# Nanobody design against a Moraxella YD repeat-containing protein

The site on this YD repeat-containing protein from Moraxella is a chemically mixed surface of strands and loops. Lysines, aspartates, histidines and asparagines surround a few nonpolar side chains, so a binder has to cover the nonpolar parts while leaving the polar groups with partners or access to water. Every structure and binding outcome here came from computation, and none was measured.

Target sequence, possibly a single domain: MGYDNQTGQITSIDANGNLKTVAEMTNATSSNHQHQSNQQTHYTYESNSDRLSNIAIKDDKDNIIKATHYTYDNLGNPVMITTKDHKGDIINQRALTYTPDGQIKSIKDNDKLIATY

Starting nanobody (VHH), 123 residues: QVQLQESGGGLVQAGGSLRLSCAASGQAFSEYTMGWFRQAPGKEREFVALIDRDGVIAYYADSVQGRFTISRDNAETTVYLQMNSLKPEDTAVYYCAANGSRSSISADAYDYWGQGTQVTVSS

Predicted starting complex, target first:
């Protein structure tokens, strides 16, 4: 388990070896004082599959300032990625479709077609 | 305005399960982030879980992650807390709370509170 004190990352691992939290700390001694960036990123996984379910960013005032949710098809491909701001309003919703062999076929953001392959 | 009423608390042996319910009155229920907090005797009230307005984003305290599941039913105006693998340290009064402005784990962000339901986990 490697930490780089210059980047200030502190990580924790769940029982399955998946990344659980990342706390970002700025190296305050190089910037002029001991003030640190205190955002934490929390990763949540589906209980039976270890597939990523949620990413939540928490600030140092205990607010959830950004959150992302993933849903999957029966083959394990992500089909919907929803990002919300601190009020819980959707700021982006990405829908993905796949060919029968599992390659990305289309991407839509907020119902607007972004890419076809 | 929302009024909140918790139910489902009780006495359970360690390793057991309970499901708490929080019934809300008011048509604005679907506009609130809902949270569960708990308070053991002699301790500060602590965050347990929250769920956003449409039920898509849930967030948990580290101490309950993997054991507790928050969910909501906006048609029934009810929030649930499924508590599995209960431990004696989960013993507390559990409070349901509502926040109309943002998702937060700080109790100060929540404007409406239920009266609480007691959960007691015996060893």
């Amino acid at each position: 388990m490697g930490y780089d004190n210059q980047t200030g990352q502190i990580t924790s691992i769940d029982a399955n070896g998946n990344l659980k939290t990342v706390a970002e700390m700025t190296n305050a001694t190089s910037s002029n004082h001991q003030h640190q960036s205190n955002q934490q990123t929390h990763y949540t996984y589906e209980s039976n599959s270890d597939r990523l379910s949620n990413i939540a960013i928490k600030d140092d005032k205990d607010n959830i300032i950004k959150a992302t949710h993933y849903t999957y098809d029966n083959l394990g491909n992500p089909v919907m990625i929803t990002t919300k701001d601190h009020k819980g309003d959707i700021i982006n919703q990405r829908a993905l479709t796949y060919t029968p062999d599992g390659q990305i076929k289309s991407i839509k953001d907020n119902d607007k077609l972004i890419a076809t392959y | 305005q929302v009024q909140l009423q918790e139910s489902g608390g009780g006495l359970v042996q360690a390793g057991g399960s309970l499901r708490l319910s929080c019934a809300a009155s008011g048509q604005a229920f679907s506009e609130y982030t809902m949270g569960w907090f708990r308070q053991a005797p002699g301790k500060e009230r602590e965050f347990v879980a929250l769920i956003d307005r449409d039920g898509v984003i849930a967030y948990y305290a580290d101490s309950v992650q993997g054991r507790f599941t928050i969910s909501r039913d906006n048609a029934e105006t009810t929030v649930y807390l499924q508590m599995n693998s209960l431990k004696p340290e989960d013993t507390a009064v559990y409070y349901c709370a509502a926040n109309g402005s943002r998702s937060s784990i700080s109790a100060d962000a929540y404007d409406y509170w239920g009266q609480g339901t007691q959960v007691t986990v015996s060893s």

Numbering runs sequentially along each chain rather than by an antibody scheme, and all mutations are in the binder.

In the starting model, binder CDR2 lay against the target's strands. Binder I57 packed on target A67, H69 and K84, and binder Y59 on target H42, A56 and I64. Binder D52 and D54 formed salt bridges with target K84, as did binder R53 with target D89. CDR3 followed the target's D62–I64 loop, pairing with its backbone through binder S103 and I105. Each mutant was built on the running best and compared with it.

Mutant 1. Following R102H+I105N, the complex showed impaired predicted binding. In CDR3, R102 had hydrogen-bonded to target N63, while I105 had packed on target K58 and D62. The mutant could not be placed reliably, so its contacts are unknown. Histidine has less reach than arginine and asparagine offers less nonpolar surface than isoleucine, but neither effect was isolated.

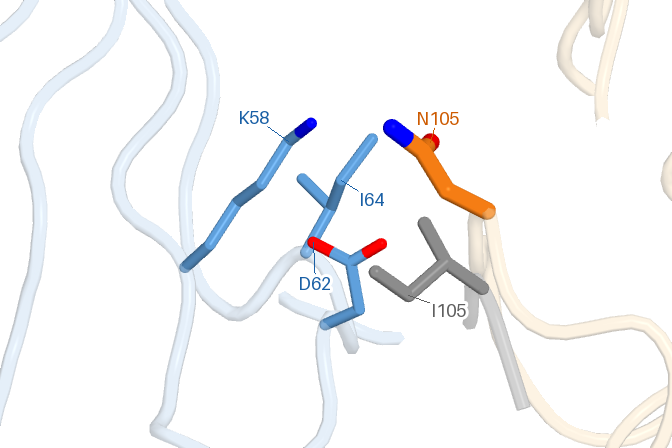
I105N near target K58, D62 and I64, with the old side chain in gray, the new one in orange and target residues in blue. These views use one predicted model apiece and draw its polar contacts as dashes; the description keeps to bonds found in a majority of the models.

Mutant 2. Our model estimated that S104K+S106G diminished binding. Binder S104 had hydrogen-bonded to target N63 and the backbone of target D62, whereas S106 only grazed the same loop. No dependable pose emerged. Lysine probably could not reproduce serine's short-range bonds, and glycine may have loosened CDR3.

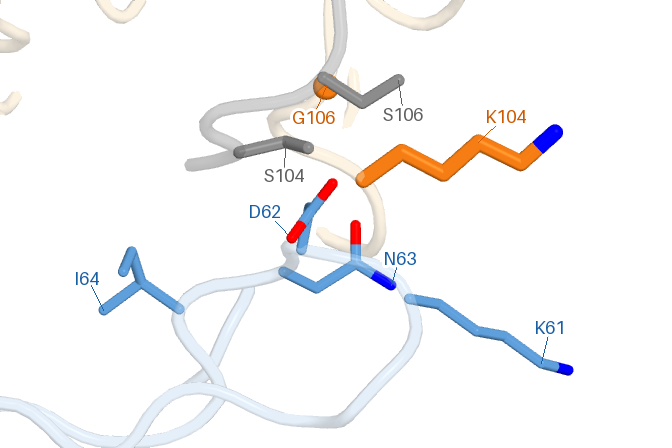
S104K+S106G laid onto the earlier design's pose, beside target K61, D62, N63 and I64.

Mutant 3. The I57F+I105S substitutions greatly enhanced predicted affinity for the target. In CDR2, F57 kept the contact with target A67 but exchanged H69 and K84 for N54, A56 and I64, a more nonpolar patch that plausibly suits a phenyl ring. In CDR3, S105 retained the backbone bond to target D62 and hydrogen-bonded to target K58, on which isoleucine had only packed. Binder Y59 also gained packing on target K58, and binder framework D62 formed a salt bridge with target K20. Both mutations were carried forward, with their separate contributions unresolved.

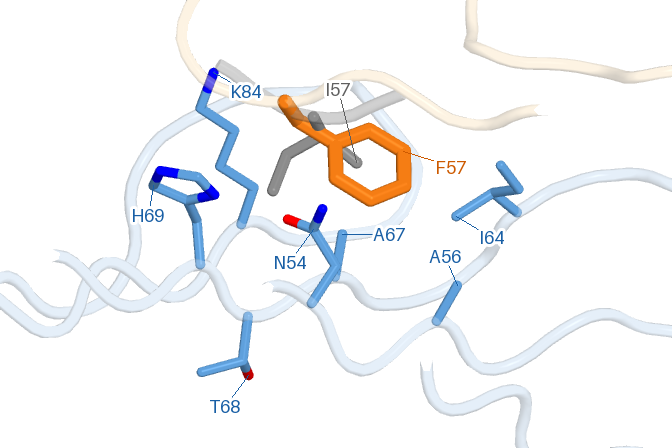
I57F among target N54, A56, I64, A67, T68, H69 and K84.

Mutant 4. By the model's reckoning, S101L+S106D was a weaker binder than the running best. Both CDR3 positions stayed at the fringe, 101 near target H86 and K87 and 106 near target K61 and D62, so the contacts did not explain the loss. An exposed leucine, or an aspartate near target D62, might have been costly.

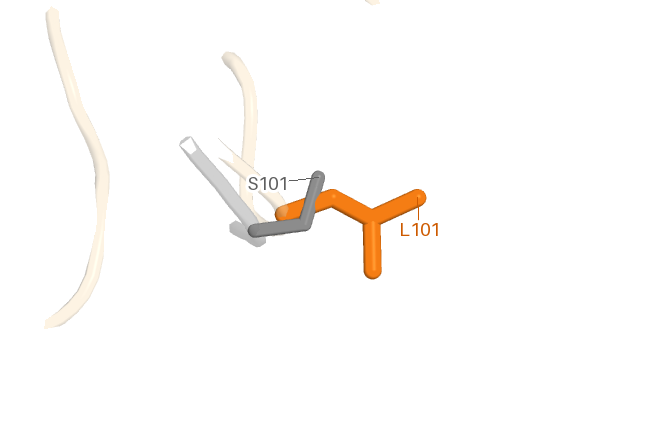
S101L, with no target residue close enough to be drawn.

Mutant 5. The binder with Y59D+R102N was predicted to underperform the running best by a wide margin. Binder Y59 had hydrogen-bonded to target H42 and K58 and packed on both, as well as on A56 and I64; binder R102 had rested on target N63. The mutant's placement was uncertain. Replacing a broad ring with a short carboxylate over partly nonpolar surface seemed the likelier cause.

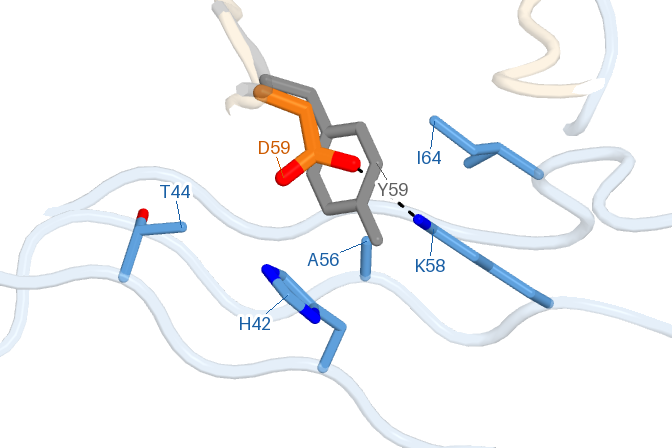
Y59D beside target H42, T44, A56, K58 and I64.

Mutant 6. D52N+Y59H was evaluated next, and the result was computed to be a far looser binder than the running best. No trustworthy complex was obtained. Asparagine removed the charge with which binder D52 had paired with target K84, and histidine offered a smaller, more polar ring than Y59 for covering target A56 and I64. Either could have been responsible.

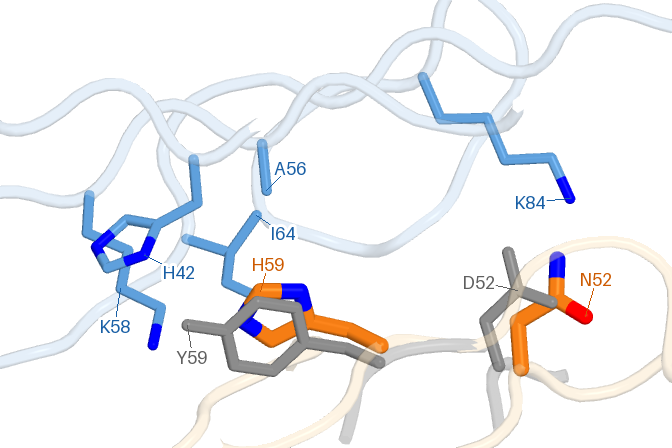
D52N+Y59H near target H42, A56, K58, I64 and K84.

Mutant 7. Following R53K+Y59L, modelled binding was impaired. In CDR2, K53 kept the salt bridge to target D89 but lost arginine's hydrogen bond to the backbone of target G88. L59 only brushed target T44, K58 and I64, giving up tyrosine's packing and hydrogen bonds. Conserving charge at one position and nonpolar character at the other was apparently not enough.

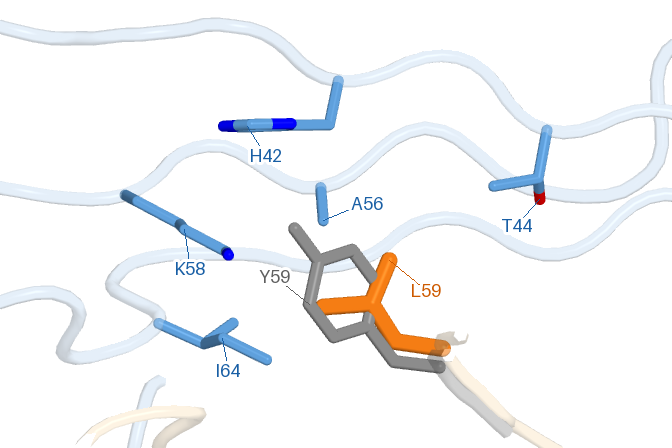
Y59L beside target H42, T44, A56, K58 and I64.

Mutant 8. Our model estimated that S103G+S106R sharply diminished binding. Binder S103 had packed on target I64 and paired with its backbone, while S106 lay loosely beside target K61 and D62. The pose was left unresolved. Glycine can still make backbone bonds, but its flexibility may have destabilized the pairing, and arginine brought a positive charge near target K61.

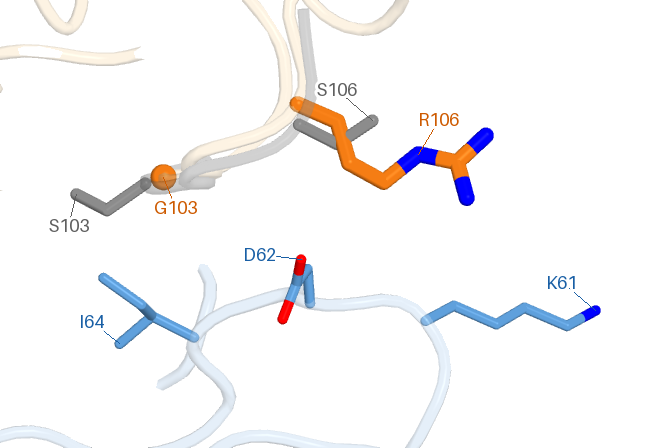
S103G+S106R beside target K61, D62 and I64.

Mutant 9. The L50Y+Y59R+S105A substitutions strongly reduced predicted affinity, and the model found no convincing pose. Binder L50 had packed on target I64, where tyrosine may have been too bulky. Binder Y59 and S105 had both hydrogen-bonded to target K58; the mutant instead offered that lysine a like charge and a methyl group, which probably suited it poorly.

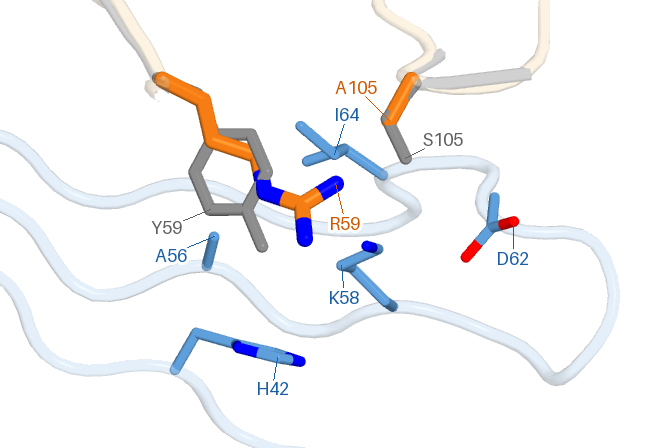
Y59R+S105A laid onto the earlier design's pose, near target H42, A56, K58, D62 and I64.

Mutant 10. By the model's reckoning, Y59W+R102G was a stronger binder than the running best. W59 packed on target H42, T44, A56 and I64, adding T44 while giving up tyrosine's hydrogen bonds and its packing on K58. G102 lost arginine's contact with target N63 and merely grazed target H86 and K87. The broad indole was the likelier source of the gain, which would mean that covering the strands mattered more than the tyrosine hydroxyl. Both mutations were carried forward.

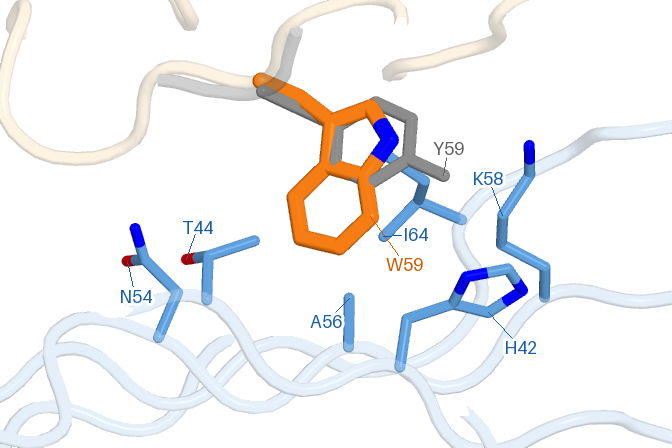
Y59W against target H42, T44, N54, A56, K58 and I64.

Mutant 11. The binder with L50R+W59L was expected to fall far short of the running best, and it could not be positioned with confidence. Leucine probably covered too little of the surface that W59 had spanned, consistent with mutant 7. Binder L50 had by now been only lightly touching target I64, but arginine put a charge beside that nonpolar residue.

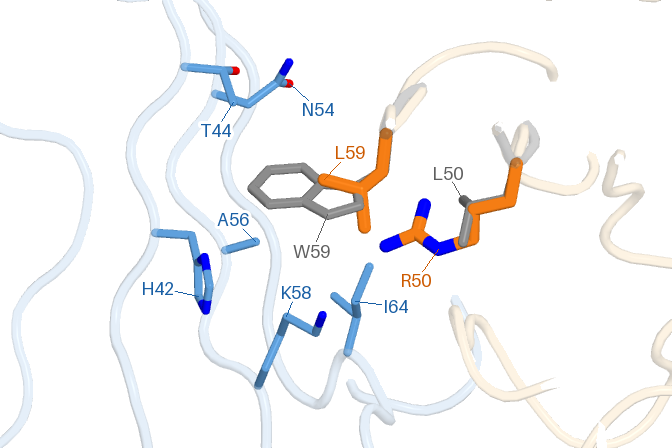
L50R+W59L laid onto the earlier design's pose, near target H42, T44, N54, A56, K58 and I64.

Mutant 12. With R53H+S105Y, the result was computed to be a looser binder than the running best. H53 still contacted target G88 but lost the salt bridge to D89 and the hydrogen bond to the K87 backbone. Y105 kept the backbone bond to target D62, traded the hydrogen bond to target K58 for one to H42, and packed on K58, D62 and I64. Meanwhile binder F57 lost contact with target I64. The added packing apparently did not offset these losses.

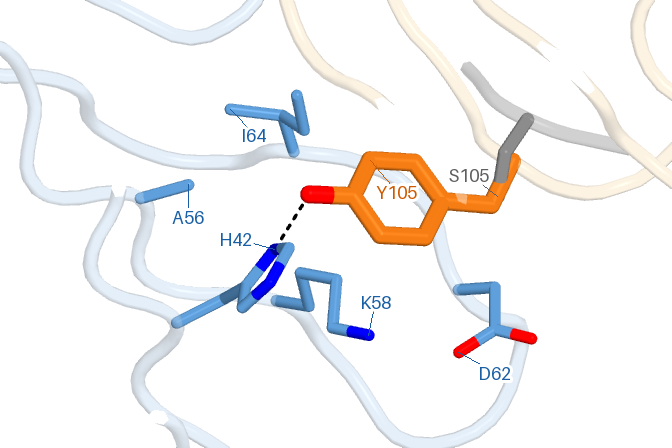
S105Y among target H42, A56, K58, D62 and I64.

Mutant 13. Following L50I+S103A, predicted binding was severely impaired. Local contacts did not account for this: I50 still grazed target I64, and A103 kept both the packing and the backbone bond to it. However, binder F57 shifted from target N54, A56 and I64 to T68, H69 and T82. These modest mutations may have acted indirectly, by changing how the ring was seated.

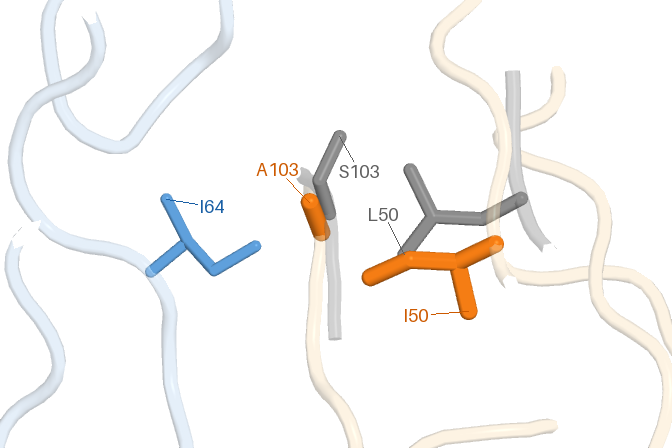
L50I+S103A beside target I64.

Mutant 14. Our model estimated that W59Q+S105D greatly diminished binding. Q59 made only glancing contact with target A56, K58 and I64, in place of the indole's broad packing. D105 kept the backbone bond and gained a salt bridge with target K58, but it also sat close to the like-charged target D62. Lost packing and repulsion together probably outweighed the new ion pair.

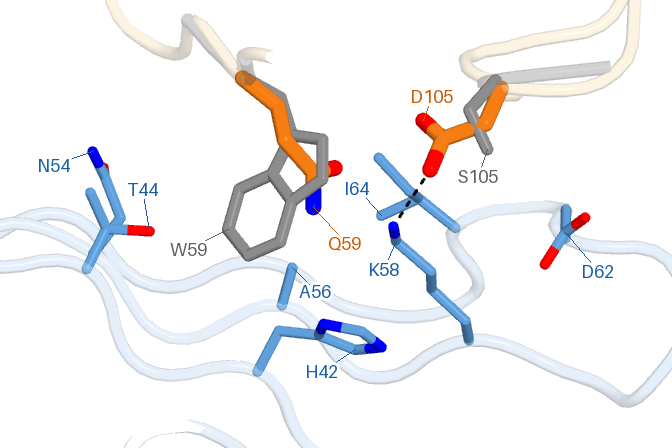
W59Q+S105D near target H42, T44, N54, A56, K58, D62 and I64.

Mutant 15. The V56G+A58Y+S103M substitutions enhanced predicted affinity. In CDR2, G56 gave up valine's packing on target H69, and Y58 took it over. Where alanine had hardly reached target N54, Y58 made a backbone hydrogen bond to it and also hydrogen-bonded to target S53. In CDR3, M103 kept its hold on target I64 and added packing and a backbone bond with target H86, so that it bridged two target loops. Binder F57 exchanged target A56 for T68, and binder W59 gained target N54 and K58. All three mutations were carried forward, and the credit could not be divided among them.

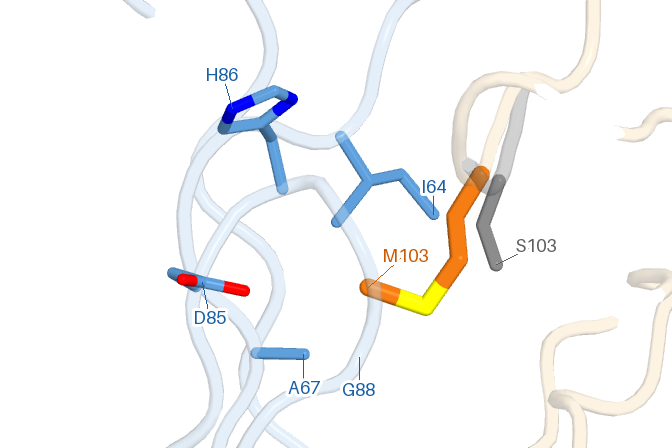
S103M among target I64, A67, D85, H86 and G88.

Mutant 16. By the model's reckoning, S101E+G102R was about as good a binder as the running best. E101 remained peripheral, forming no salt bridge with nearby target K87. R102 packed on target N63 and H86, and binder M103 gained target G88, while binder W59 lost target K58. The changes may have been minor or may have cancelled, and neither mutation was kept.

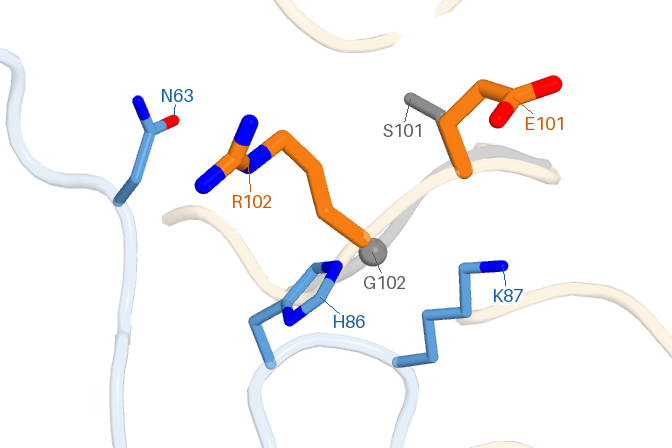
S101E+G102R near target N63, H86 and K87.

Mutant 17. The binder with F57Y+Y58L+S104N was predicted to underperform the running best by a large margin. Y57 kept most of phenylalanine's packing but lost target T68. L58 lost the bonds to target S53 and N54 and the packing on H69. N104 still hydrogen-bonded to target N63, but only packed on target D62 instead of bonding to its backbone. Binder W59 also lost target N54, and binder M103 its packing on target H86. Position 58 changed most, though the damage was widespread.

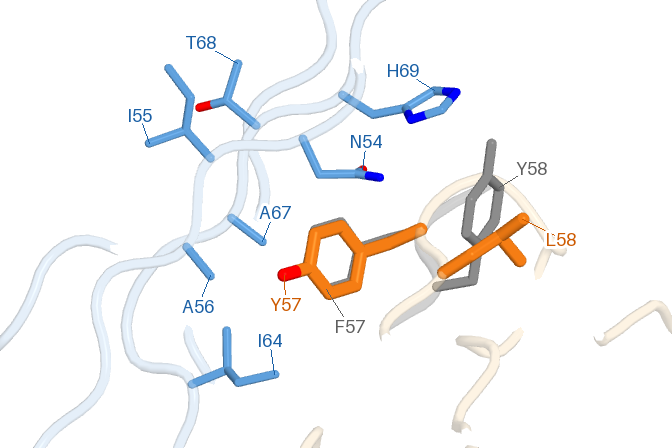
F57Y+Y58L beside target N54, I55, A56, I64, A67, T68 and H69.

Mutant 18. A28T+G102R gave a binder computed to be about as tight as the running best, and it was not carried forward. Position 28, in CDR1, had no lasting target contact with either residue. R102 hydrogen-bonded to target N63 and packed on N63 and H86, and binder M103 again reached target G88. Together with mutant 16, this suggested that contacts from position 102 added little on this background.

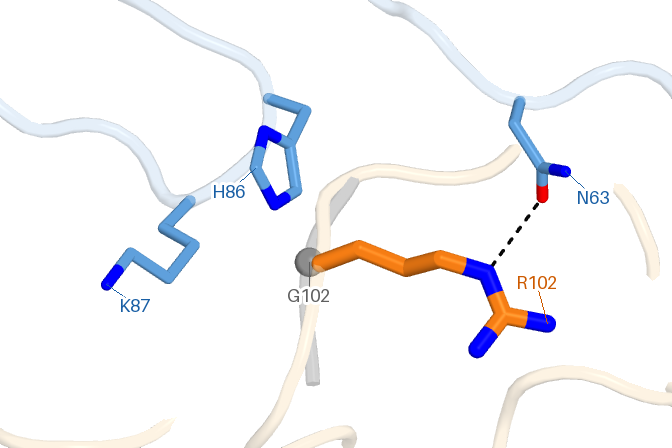
G102R beside target N63, H86 and K87.

Mutant 19. Following D52N+F57L+S105A, predicted binding was heavily impaired, with no reliable pose. The mutations removed the charge by which binder D52 paired with target K84, the ring that packed on target N54, I64, A67 and T68, and the hydroxyl that bonded to target K58. D52N and S105A had each appeared in an earlier large loss, but never alone.

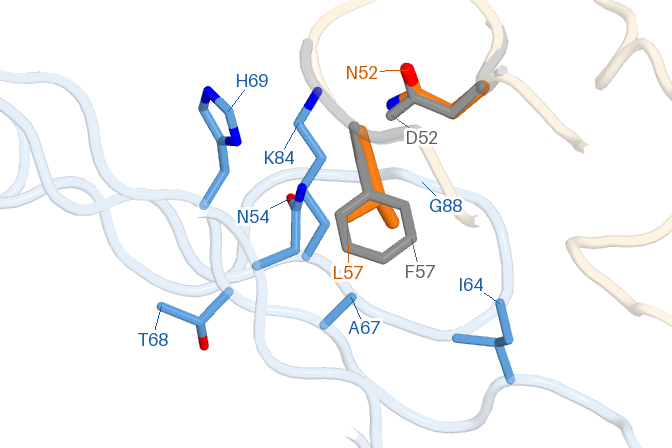
D52N+F57L near target N54, I64, A67, T68, H69, K84 and G88.

The best design overall was mutant 15, which differed from the start by V56G+I57F+A58Y+Y59W+R102G+S103M+I105S. It had a confidently modelled interface and was predicted to bind far better than the starting nanobody.

Final sequence: QVQLQESGGGLVQAGGSLRLSCAASGQAFSEYTMGWFRQAPGKEREFVALIDRDGGFYWYADSVQGRFTISRDNAETTVYLQMNSLKPEDTAVYYCAANGSGMSSSADAYDYWGQGTQVTVSS

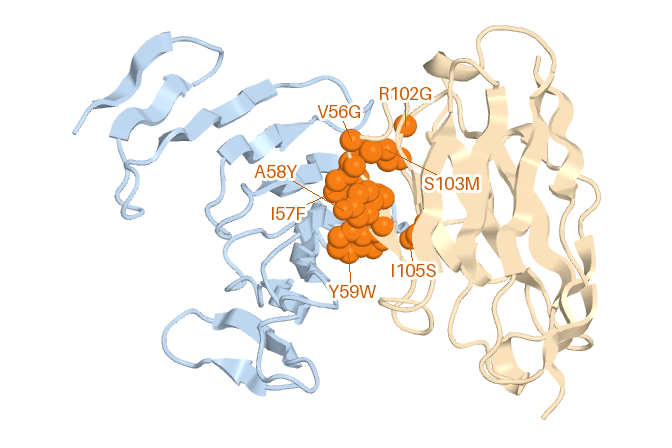
The whole final complex, with the target in pale blue, the binder in pale orange and side chains that differ from the start as orange spheres.

## What the target wants from a binder

The predictions favored a run of large aromatics in CDR2 over the target's strands. Binder F57 covered the patch around target I64 and A67, binder Y58 combined packing on target H69 with a hydrogen bond to S53, and binder W59 spread across target H42, T44 and N54–A56 to K58 and I64. Every mutant with a residue other than tyrosine or tryptophan at 59 fared worse.

Around this core, the predictions favored keeping complementary charges: binder D52 and D54 for target K84, R53 for target D89, and framework D62 for target K20. In CDR3, they favored methionine at 103 between target I64 and H86, and small, neutral serines at 104 and 105 to bond with target N63, K58 and the D62 backbone. Position 102 accepted glycine or arginine, and mutations at 28 and 101 made no notable contact.

The changes to avoid, according to the models, were shrinking the aromatics, neutralizing binder D52, shortening R53, replacing either of those serines, and placing an acid beside target D62. Mutants at binder L50 and S106 also always lost ground despite light contacts. Because mutations were always tested in combination, these single-position preferences remain inferences.